Interviewer: What surface does this minibinder cover on its target, a DUF1934 domain-containing protein from Clostridia?

Designer: Mostly strands and their connecting loops, with an aromatic, hydrophobic patch beside a polar stretch rich in glutamate and serine. The structures and outcomes here are model predictions, and none has been checked by experiment.

Interviewer: The target's sequence is: MRTVLPCKVKIKSRIENLDSAGLPEGDIERSESFAEGFYHYDSDGDILITYAEESEGSRVESEIVLQDGSVTVKRSGATESEFVFSEGRLHRSLYRVPPYAFDAEIMPKRVRVTLGECGGGIDLFYSMKIGGADKAVRMTIDLKTKTVGESL

The starting binder, with three helices in 69 residues, is: QKTEAEQLIEALAALLIAIRQFGGKFSPYRKKAQKVIKKLRENPDDPDAIEEAYDMAQFLLRRFFGKKQ

This is the structural model for those sequences.
């Protein structure tokens, strides 16, 4: 059995830029974004979240897949990427923002998922090399669902 | 084929989404880039507007995807 619920997505990030030795440079940047999408729940515990972001006429569709303890974030449209967060496992990918593209390396240090039938949270802590930049990232994703017939 | 202005607008818009996804602050850069996009939309053949958009894109690329000095 699979359910699909309307979902509000809140994404918060705390990003710390690193120097060439891998040490913090003291700059901490924060981001917060909100989107509306859908929360897909399978009775086997597989979860798919879909949402889109728009800015200045450009659109990115995002999919978050929770399967077997891993979190996969796939983006398509104005930016294109597929990042896999499996705790302790280095992931390499290409991040595209045409006409630009960057090699990305992600090392997840913590992947915590507290999701159920009706939403919850994802908490990621990872290091990332993207293009020439080194970053330490904490990202939280909050997913709030409504039953059919309730407004979000 | 897309004009240079259209290409720069698309690149800037995509960069703004990318930077939000990677956790730039809700940054004075977002508002500044939006103004640059607006100026270029209104003046697509203006060499100053085109140069401003190109410079903004290069700044954002260096600031968020470039190696720190």
């Amino acid at each position: 059995m699979r359910t699909v619920l309307p979902c509000k997505v809140k994404i918060k990030s705390r990003i710390e830029n690193l120097d060439s030795a891998g040490l913090p440079e003291g700059d901490i940047e924060r981001s917060e974004s909100f989107a509306e999408g859908f929360y897909h729940y399978d009775s086997d515990g597989d979860i798919l979240i879909t949402y889109a972001e728009e800015s200045e006429g450009s659109r990115v569709e995002s999919e978050i897949v929770l399967q077997d303890g891993s979190v996969t974030v796939k983006r398509s449209g104005a930016t294109e990427s597929e990042f896999v967060f499996s705790e302790g496992r280095l992931h390499r990918s290409l991040y595209r923002v045409p006409p630009y593209a960057f090699d990305a390396e992600i090392m997840p240090k913590r992947v915590r998922v507290t999701l159920g039938e009706c939403g919850g949270g994802i908490d990621l802590f990872y290091s990332m090399k993207i293009g020439g930049a080194d970053k330490a990232v904490r990202m939280t994703i909050d997913l709030k669902t409504k039953t059919v017939g309730e407004s979000l | 084929q897309k004009t240079e202005a259209e290409q720069l607008i698309e690149a800037l818009a995509a960069l703004l989404i990318a930077i939000r996804q990677f956790g730039g602050k809700f940054s004075p850069y977002r508002k500044k880039a939006q103004k640059v996009i607006k100026k270029l939309r209104e003046n697509p053949d203006d060499p100053d507007a085109i140069e401003e958009a190109y410079d903004m894109a290069q700044f954002l690329l260096r600031r968020f995807f470039g190696k720190k000095q």

What happens with A14S, Q34K and F64Y together?

Designer: Predicted binding is improved, and this becomes the working design. In helix 1, S14 keeps alanine's contact with target A78. In helix 2, K34 replaces a hydrogen bond to target E56 with a salt bridge. In helix 3, Y64 retains a backbone hydrogen bond to target K135 and now rests against target E29. Binder G24 and R63 also gain polar contacts. The acidic surface plausibly suits these changes, but no single swap can take the credit.

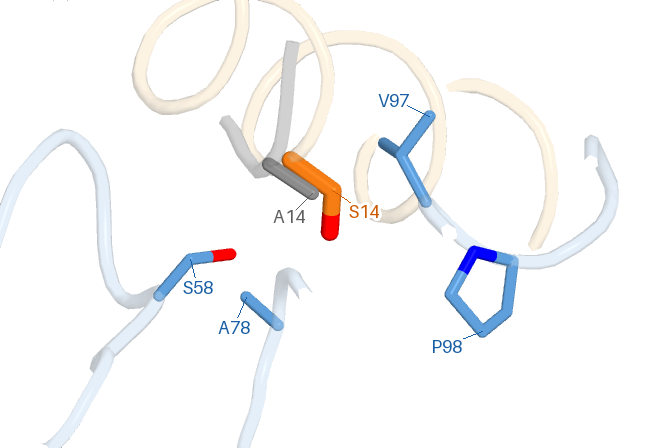
A14S near target S58, A78, V97 and P98, with the old side chain gray, the new one orange and target residues blue. Only one of the repeated predictions is pictured each time, with dashes for its possible hydrogen bonds; some don't hold up in repeat predictions, and the text doesn't count them.

Interviewer: What about E10K, in helix 1?

Designer: Predicted affinity is about the same, so E10 stays. Either side chain only grazes target S58, which probably leaves the reversed charge little to act on.

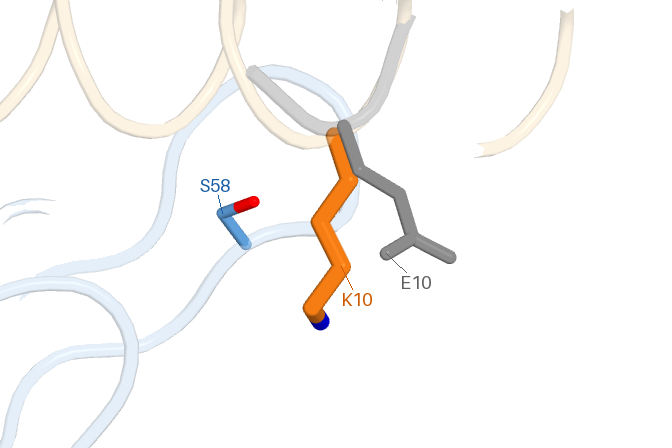
E10K beside target S58.

Interviewer: And G66S, in the loop after helix 3?

Designer: It ranks about level and isn't kept. Glycine's backbone hydrogen bond to target A133 disappears, while binder K67 makes one to target G132, perhaps an even exchange. Binder K34 also loses its salt bridge.

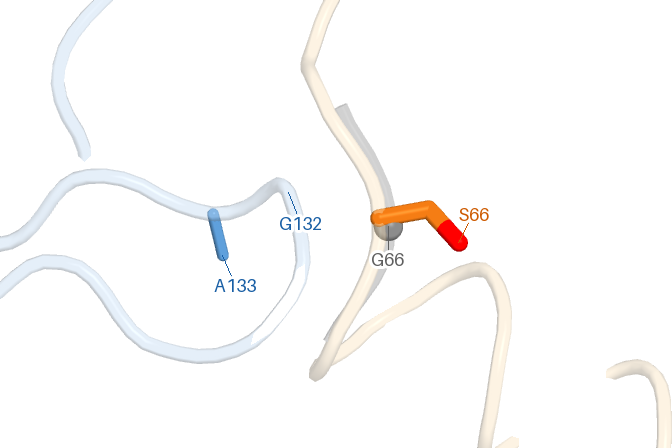
G66S with target G132 and A133.

Interviewer: How do F22V in helix 1 and A57F in helix 3 fare together?

Designer: The design ranks lower, and both are dropped. V22 still meets target Y95, M128 and I130 but no longer reaches F83. F57 presses against target Y100, which alanine hardly reached, while binder L15 loses target V97 and Y100. The new ring may displace L15, though either swap could be responsible.

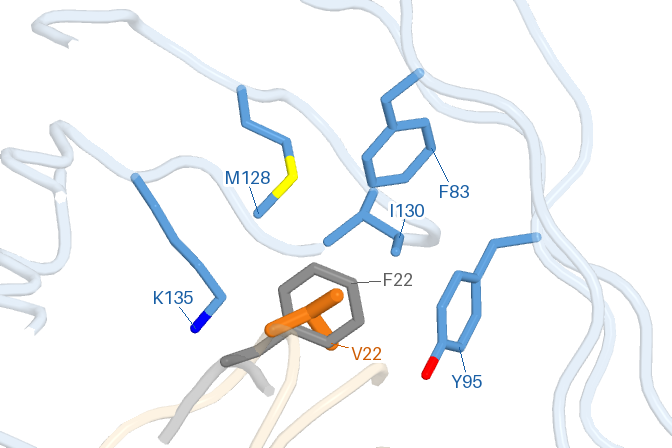
F22V among target F83, Y95, M128, I130 and K135.

Interviewer: What does F65H do, in helix 3?

Designer: Predicted affinity is far lower, so F65 stays. Phenylalanine lies against target Y95, F102 and I130, and its backbone hydrogen-bonds to target G132. Histidine keeps only Y95 and F102, and binder L15, A18 and G24 lose contacts too. A smaller, more polar ring seems a poor match for this hydrophobic patch.

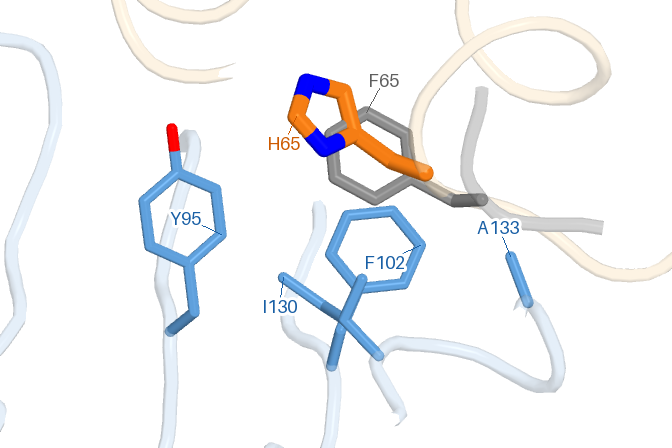
F65H with target Y95, F102, I130 and A133.

Interviewer: And F65W?

Designer: Predicted binding is essentially unchanged, and F65 remains. Tryptophan gives up target Y95 but holds F102, I130 and the G132 backbone bond. Binder G24 loses its bond to target E29, as it does with histidine. That points to hydrophobic coverage reaching I130, and the backbone pairing, as the likelier differences.

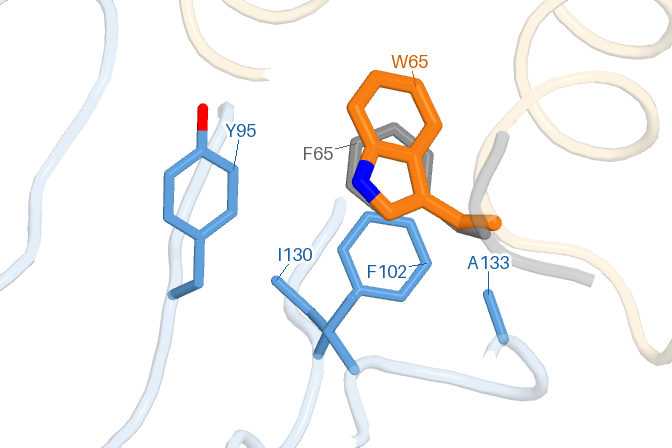
F65W with target Y95, F102, I130 and A133.

Interviewer: What comes of R20K, in helix 1?

Designer: The ranking hardly moves, so R20 stays. Arginine's salt bridge with target E53 gives way to a backbone hydrogen bond to target S31 and contact with S33. This polar region appears to accommodate either long, positive side chain.

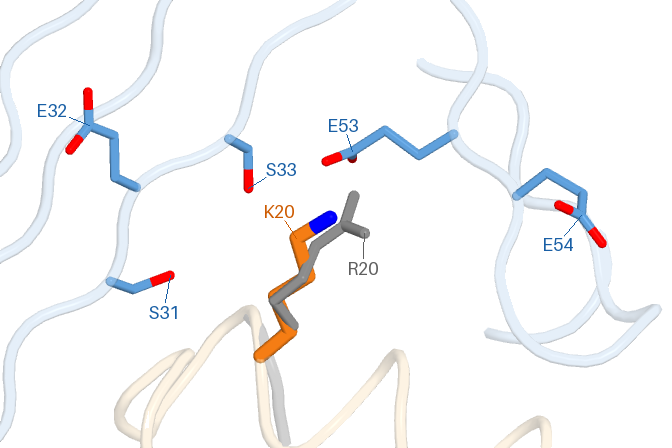
R20K near target S31, E32, S33, E53 and E54.

Interviewer: How about F26P, in the loop after helix 1?

Designer: It makes no clear difference to predicted affinity and isn't adopted. Phenylalanine only brushes target R30, and proline has no lasting contact, so there seems little to lose. Binder R63's salt bridge to target D27 also goes, without evident cost.

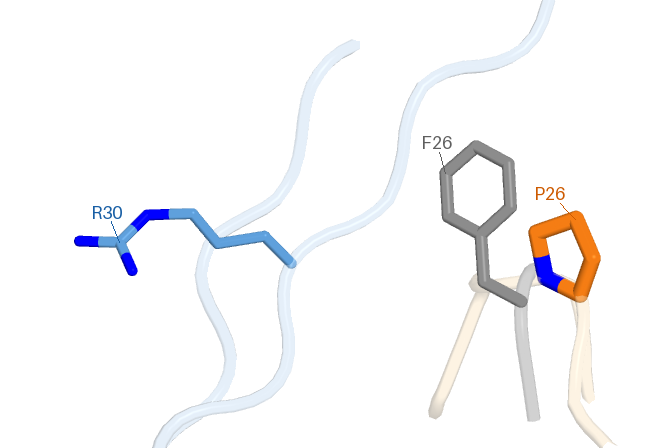
F26P near target R30.

Interviewer: And its neighbour, with K25N?

Designer: That swap is expected to enhance affinity, and it joins the working design. Lysine merely skims target R30 through E32, and F34. N25 pairs backbone to backbone with target R30, sits against S31 and hydrogen-bonds to the backbone of E32. A short polar side chain apparently lets the loop settle along this strand. The gain comes even though binder K34 loses its salt bridge.

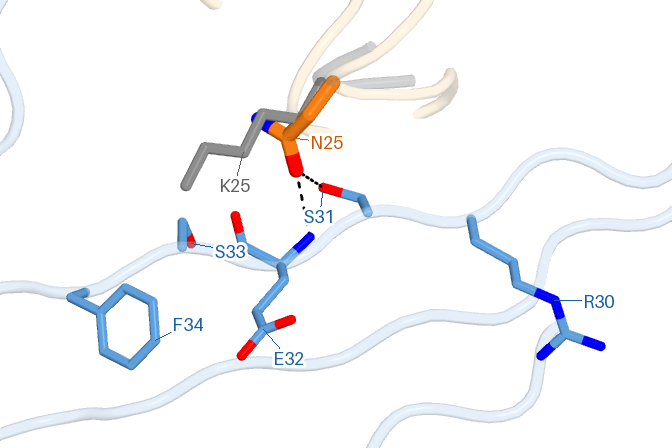
K25N alongside target R30, S31, E32, S33 and F34.

Interviewer: What happens with F22T alone?

Designer: It ranks about the same, so F22 is retained. Threonine keeps target Y95 and I130 but loses F83 and M128. Nearby hydrogen bonds rearrange, including a new one from binder Q21 to target E53, which may compensate. The ring looks dispensable, so losing F83 is an unconvincing explanation for the F22V and A57F result.

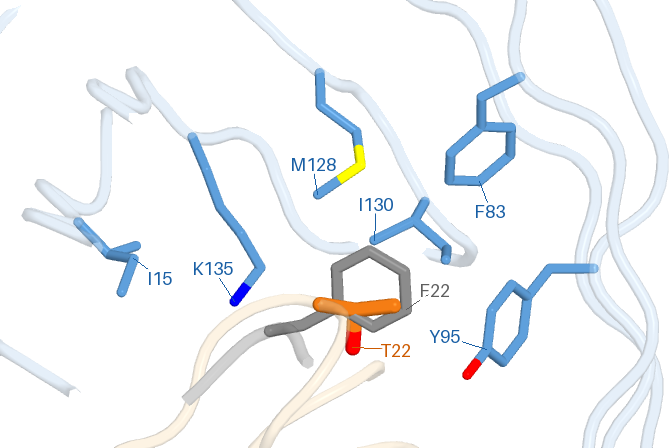
F22T among target I15, F83, Y95, M128, I130 and K135.

Interviewer: What about A13G, I37A and K67Y together?

Designer: Predicted binding is unchanged overall, and none is carried forward. G13 in helix 1 and A37 in helix 2 both lose their snug contact with target E56. In the last loop, Y67 leaves lysine's place by target G132 for the rings of Y100 and F102. Aromatic contact might offset the trimmed side chains, but the effects can't be separated.

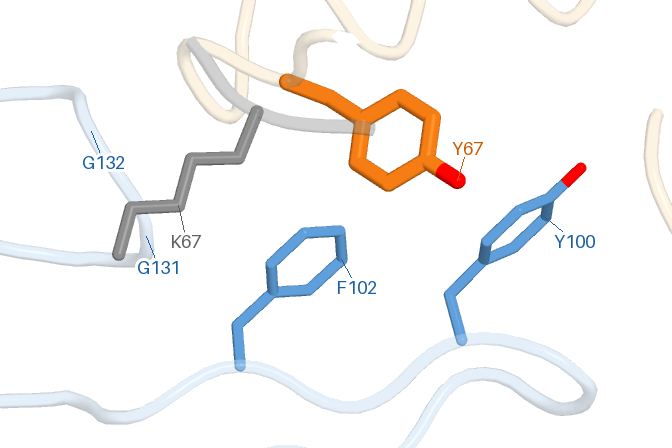
K67Y with target Y100, F102, G131 and G132.

Interviewer: And A11I in helix 1, paired with F22T?

Designer: Again the ranking is about level, and the working design stands. I11 reaches target P99, which alanine scarcely touches. T22 loses target F83 and M128 but adds a backbone hydrogen bond to K135. Binder S14 and L15 each lose contact with part of the target, so gains and losses may cancel.

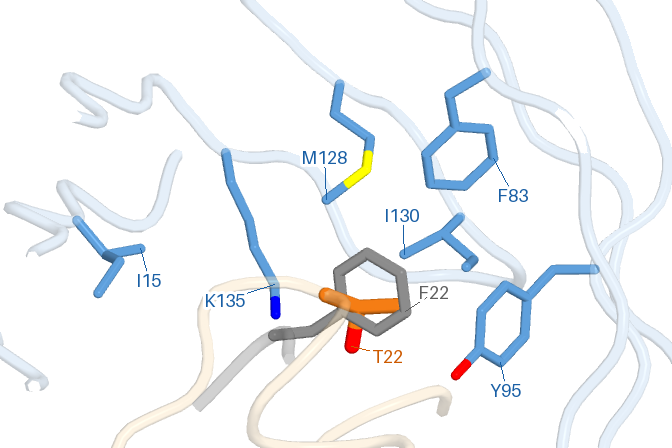
F22T with target I15, F83, Y95, M128, I130 and K135.

Interviewer: Suppose F22T comes with R63K and K67Y?

Designer: Predicted affinity stays about where it is, so these are set aside. T22 again covers less of the hydrophobic patch. In helix 3, K63 fails to keep arginine's salt bridge with target E29, despite sharing its charge. Y67 moves from target G132 to F102, this time without Y100.

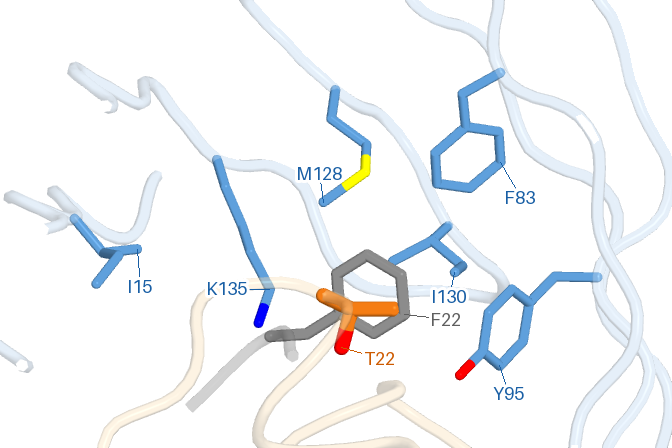
F22T surrounded by target I15, F83, Y95, M128, I130 and K135.

Interviewer: And F22T with E51Q?

Designer: There is no real change in rank, and neither is kept. Position 51, in helix 3, has no stable target contact as glutamate or glutamine. T22 holds target Y95 and I130 and bonds to K135 through the backbone. The outcome matches F22T alone, suggesting the charge at 51 matters little.

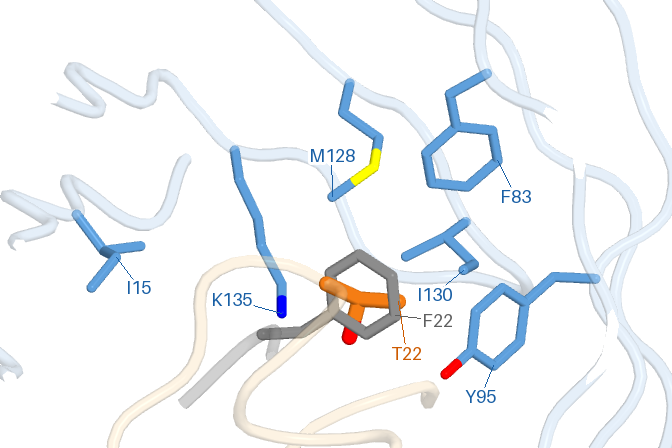
F22T near target I15, F83, Y95, M128, I130 and K135.

Interviewer: What does R63Q do by itself?

Designer: It leaves predicted binding much the same, and R63 stays. Neutral glutamine loses the salt bridge and only grazes target E29. That bridge seems to add little, perhaps because water competes well for charged groups.

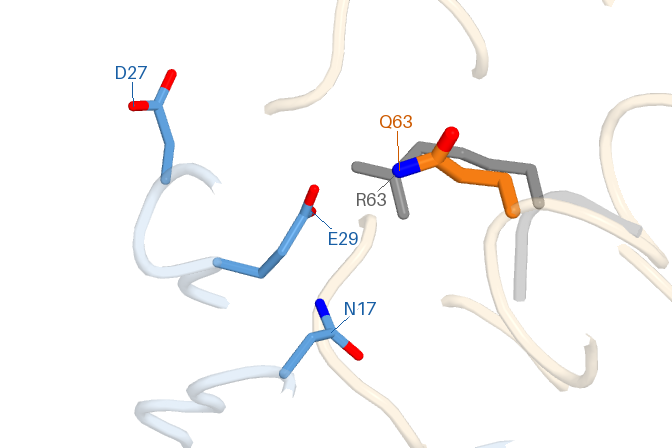
R63Q near target N17, D27 and E29.

Interviewer: How does the combination of G23A, R41K and Q69N rank?

Designer: Lower, so all three are discarded. In helix 2, R41 forms a salt bridge with target E56 and hydrogen-bonds to its backbone, whereas lysine hardly reaches it. A23 retains only faint contact with target I15 and E29, and its methyl may constrain the loop after helix 1. The terminal position 69 has no consistent contact either way. The first two swaps are the likelier causes, but neither is isolated.

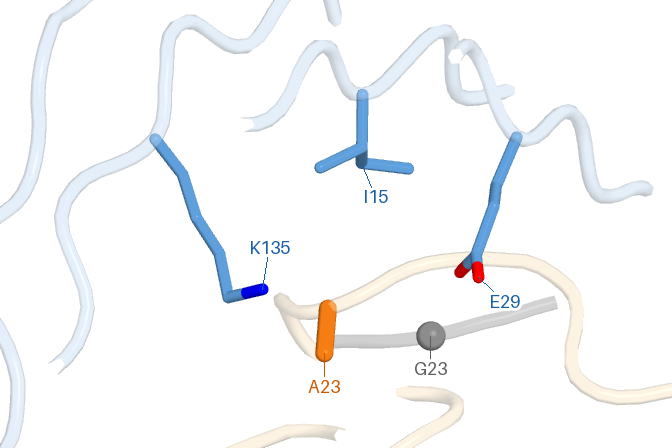
G23A with target I15, E29 and K135.

Interviewer: What about G24Y, in that same loop?

Designer: It is expected to reduce affinity, so glycine stays. Tyrosine lies against target I15 and E29 and hydrogen-bonds to K135, but glycine's backbone bond to E29 goes. Binder R20, Y64 and F65 also lose contacts. Those losses are tolerated in other designs, so they don't fully explain this. The loop may need glycine's small size or backbone freedom.

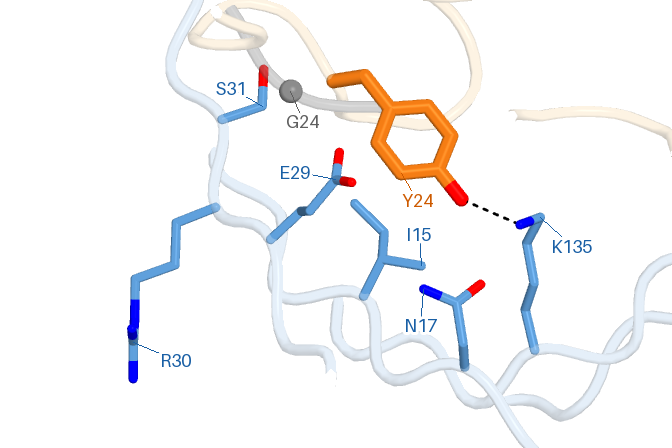
G24Y among target I15, N17, E29, R30, S31 and K135.

Interviewer: And Q21E, F22E and F65Y together?

Designer: Predicted binding is greatly reduced, and none is kept. In helix 1, E21 gains a salt bridge to target R75, but loses glutamine's hydrogen bond to Y95 and sits near the like charge of E53. E22 puts a carboxylate against target F83, Y95 and M128, losing I130. Y65 keeps the same partners as the tolerated tryptophan. Repulsion and the cost of burying charge are therefore plausible causes, though the blame can't be divided.

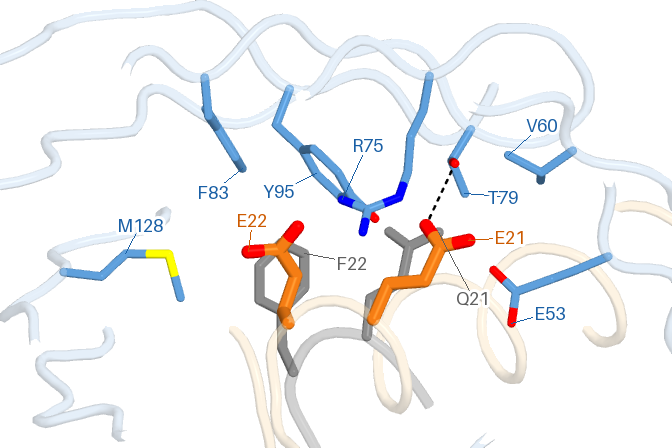
Q21E and F22E with target E53, V60, R75, T79, F83, Y95 and M128.

Interviewer: What happens when A11I is paired with K67Y?

Designer: Predicted affinity is higher, and both enter the working design. I11 fits against target P99 and Y100, which alanine hardly reaches, while Y67 trades target G132 for Y100 and F102. Binder Q58 adds a hydrogen bond to target Y100, although binder L15 and A18 lose some contact. Surrounding Y100 probably helps, but neither swap appears alone, and each also occurs in combinations that rank level.

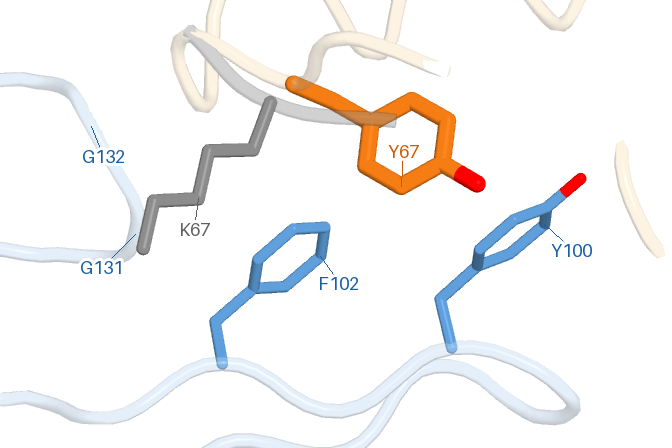
K67Y beside target Y100, F102, G131 and G132.

Interviewer: Which design is best overall?

Designer: That one, carrying A11I, A14S, K25N, Q34K, F64Y and K67Y. It ranks far higher than the start, and its interface is predicted with confidence.

Its sequence is: QKTEAEQLIEILASLLIAIRQFGGNFSPYRKKAKKVIKKLRENPDDPDAIEEAYDMAQFLLRRYFGYKQ

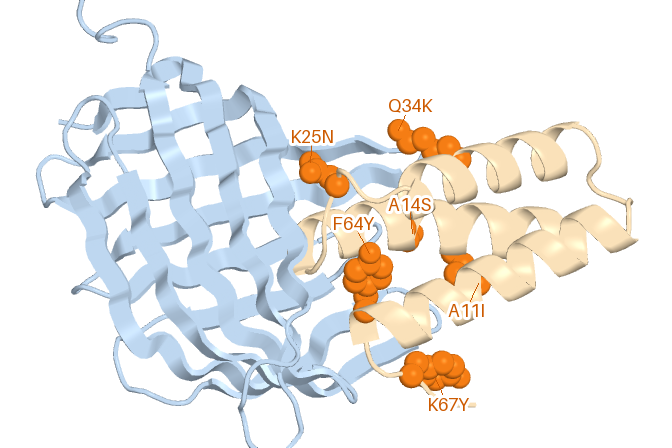
The final complex, with the target pale blue, the binder pale orange and side chains that differ from the start as orange spheres.

Interviewer: So what does this target want from a binder?

Designer: The predictions favor hydrophobic cover over target Y95, Y100, F102 and I130. Binder position 65 suits phenylalanine or tryptophan, with its backbone paired to target G132. Isoleucine at 11 and tyrosine at 67 together extend that cover around target Y100, while position 22 accepts phenylalanine or threonine.

On the polar side, they favor glycine at binder 24 and asparagine at 25, allowing backbone hydrogen bonds along the target strand from E29 to E32. With less certainty, they favor keeping binder Q21, G23 and R41, along with S14, K34 and Y64 as a group. Binder positions 10, 20, 26, 63 and 66 tolerate the swaps tried.

The predictions argue against histidine at binder 65, a bulky ring at 24, and the combination that puts glutamates at 21 and 22, beside target E53 and the hydrophobic patch.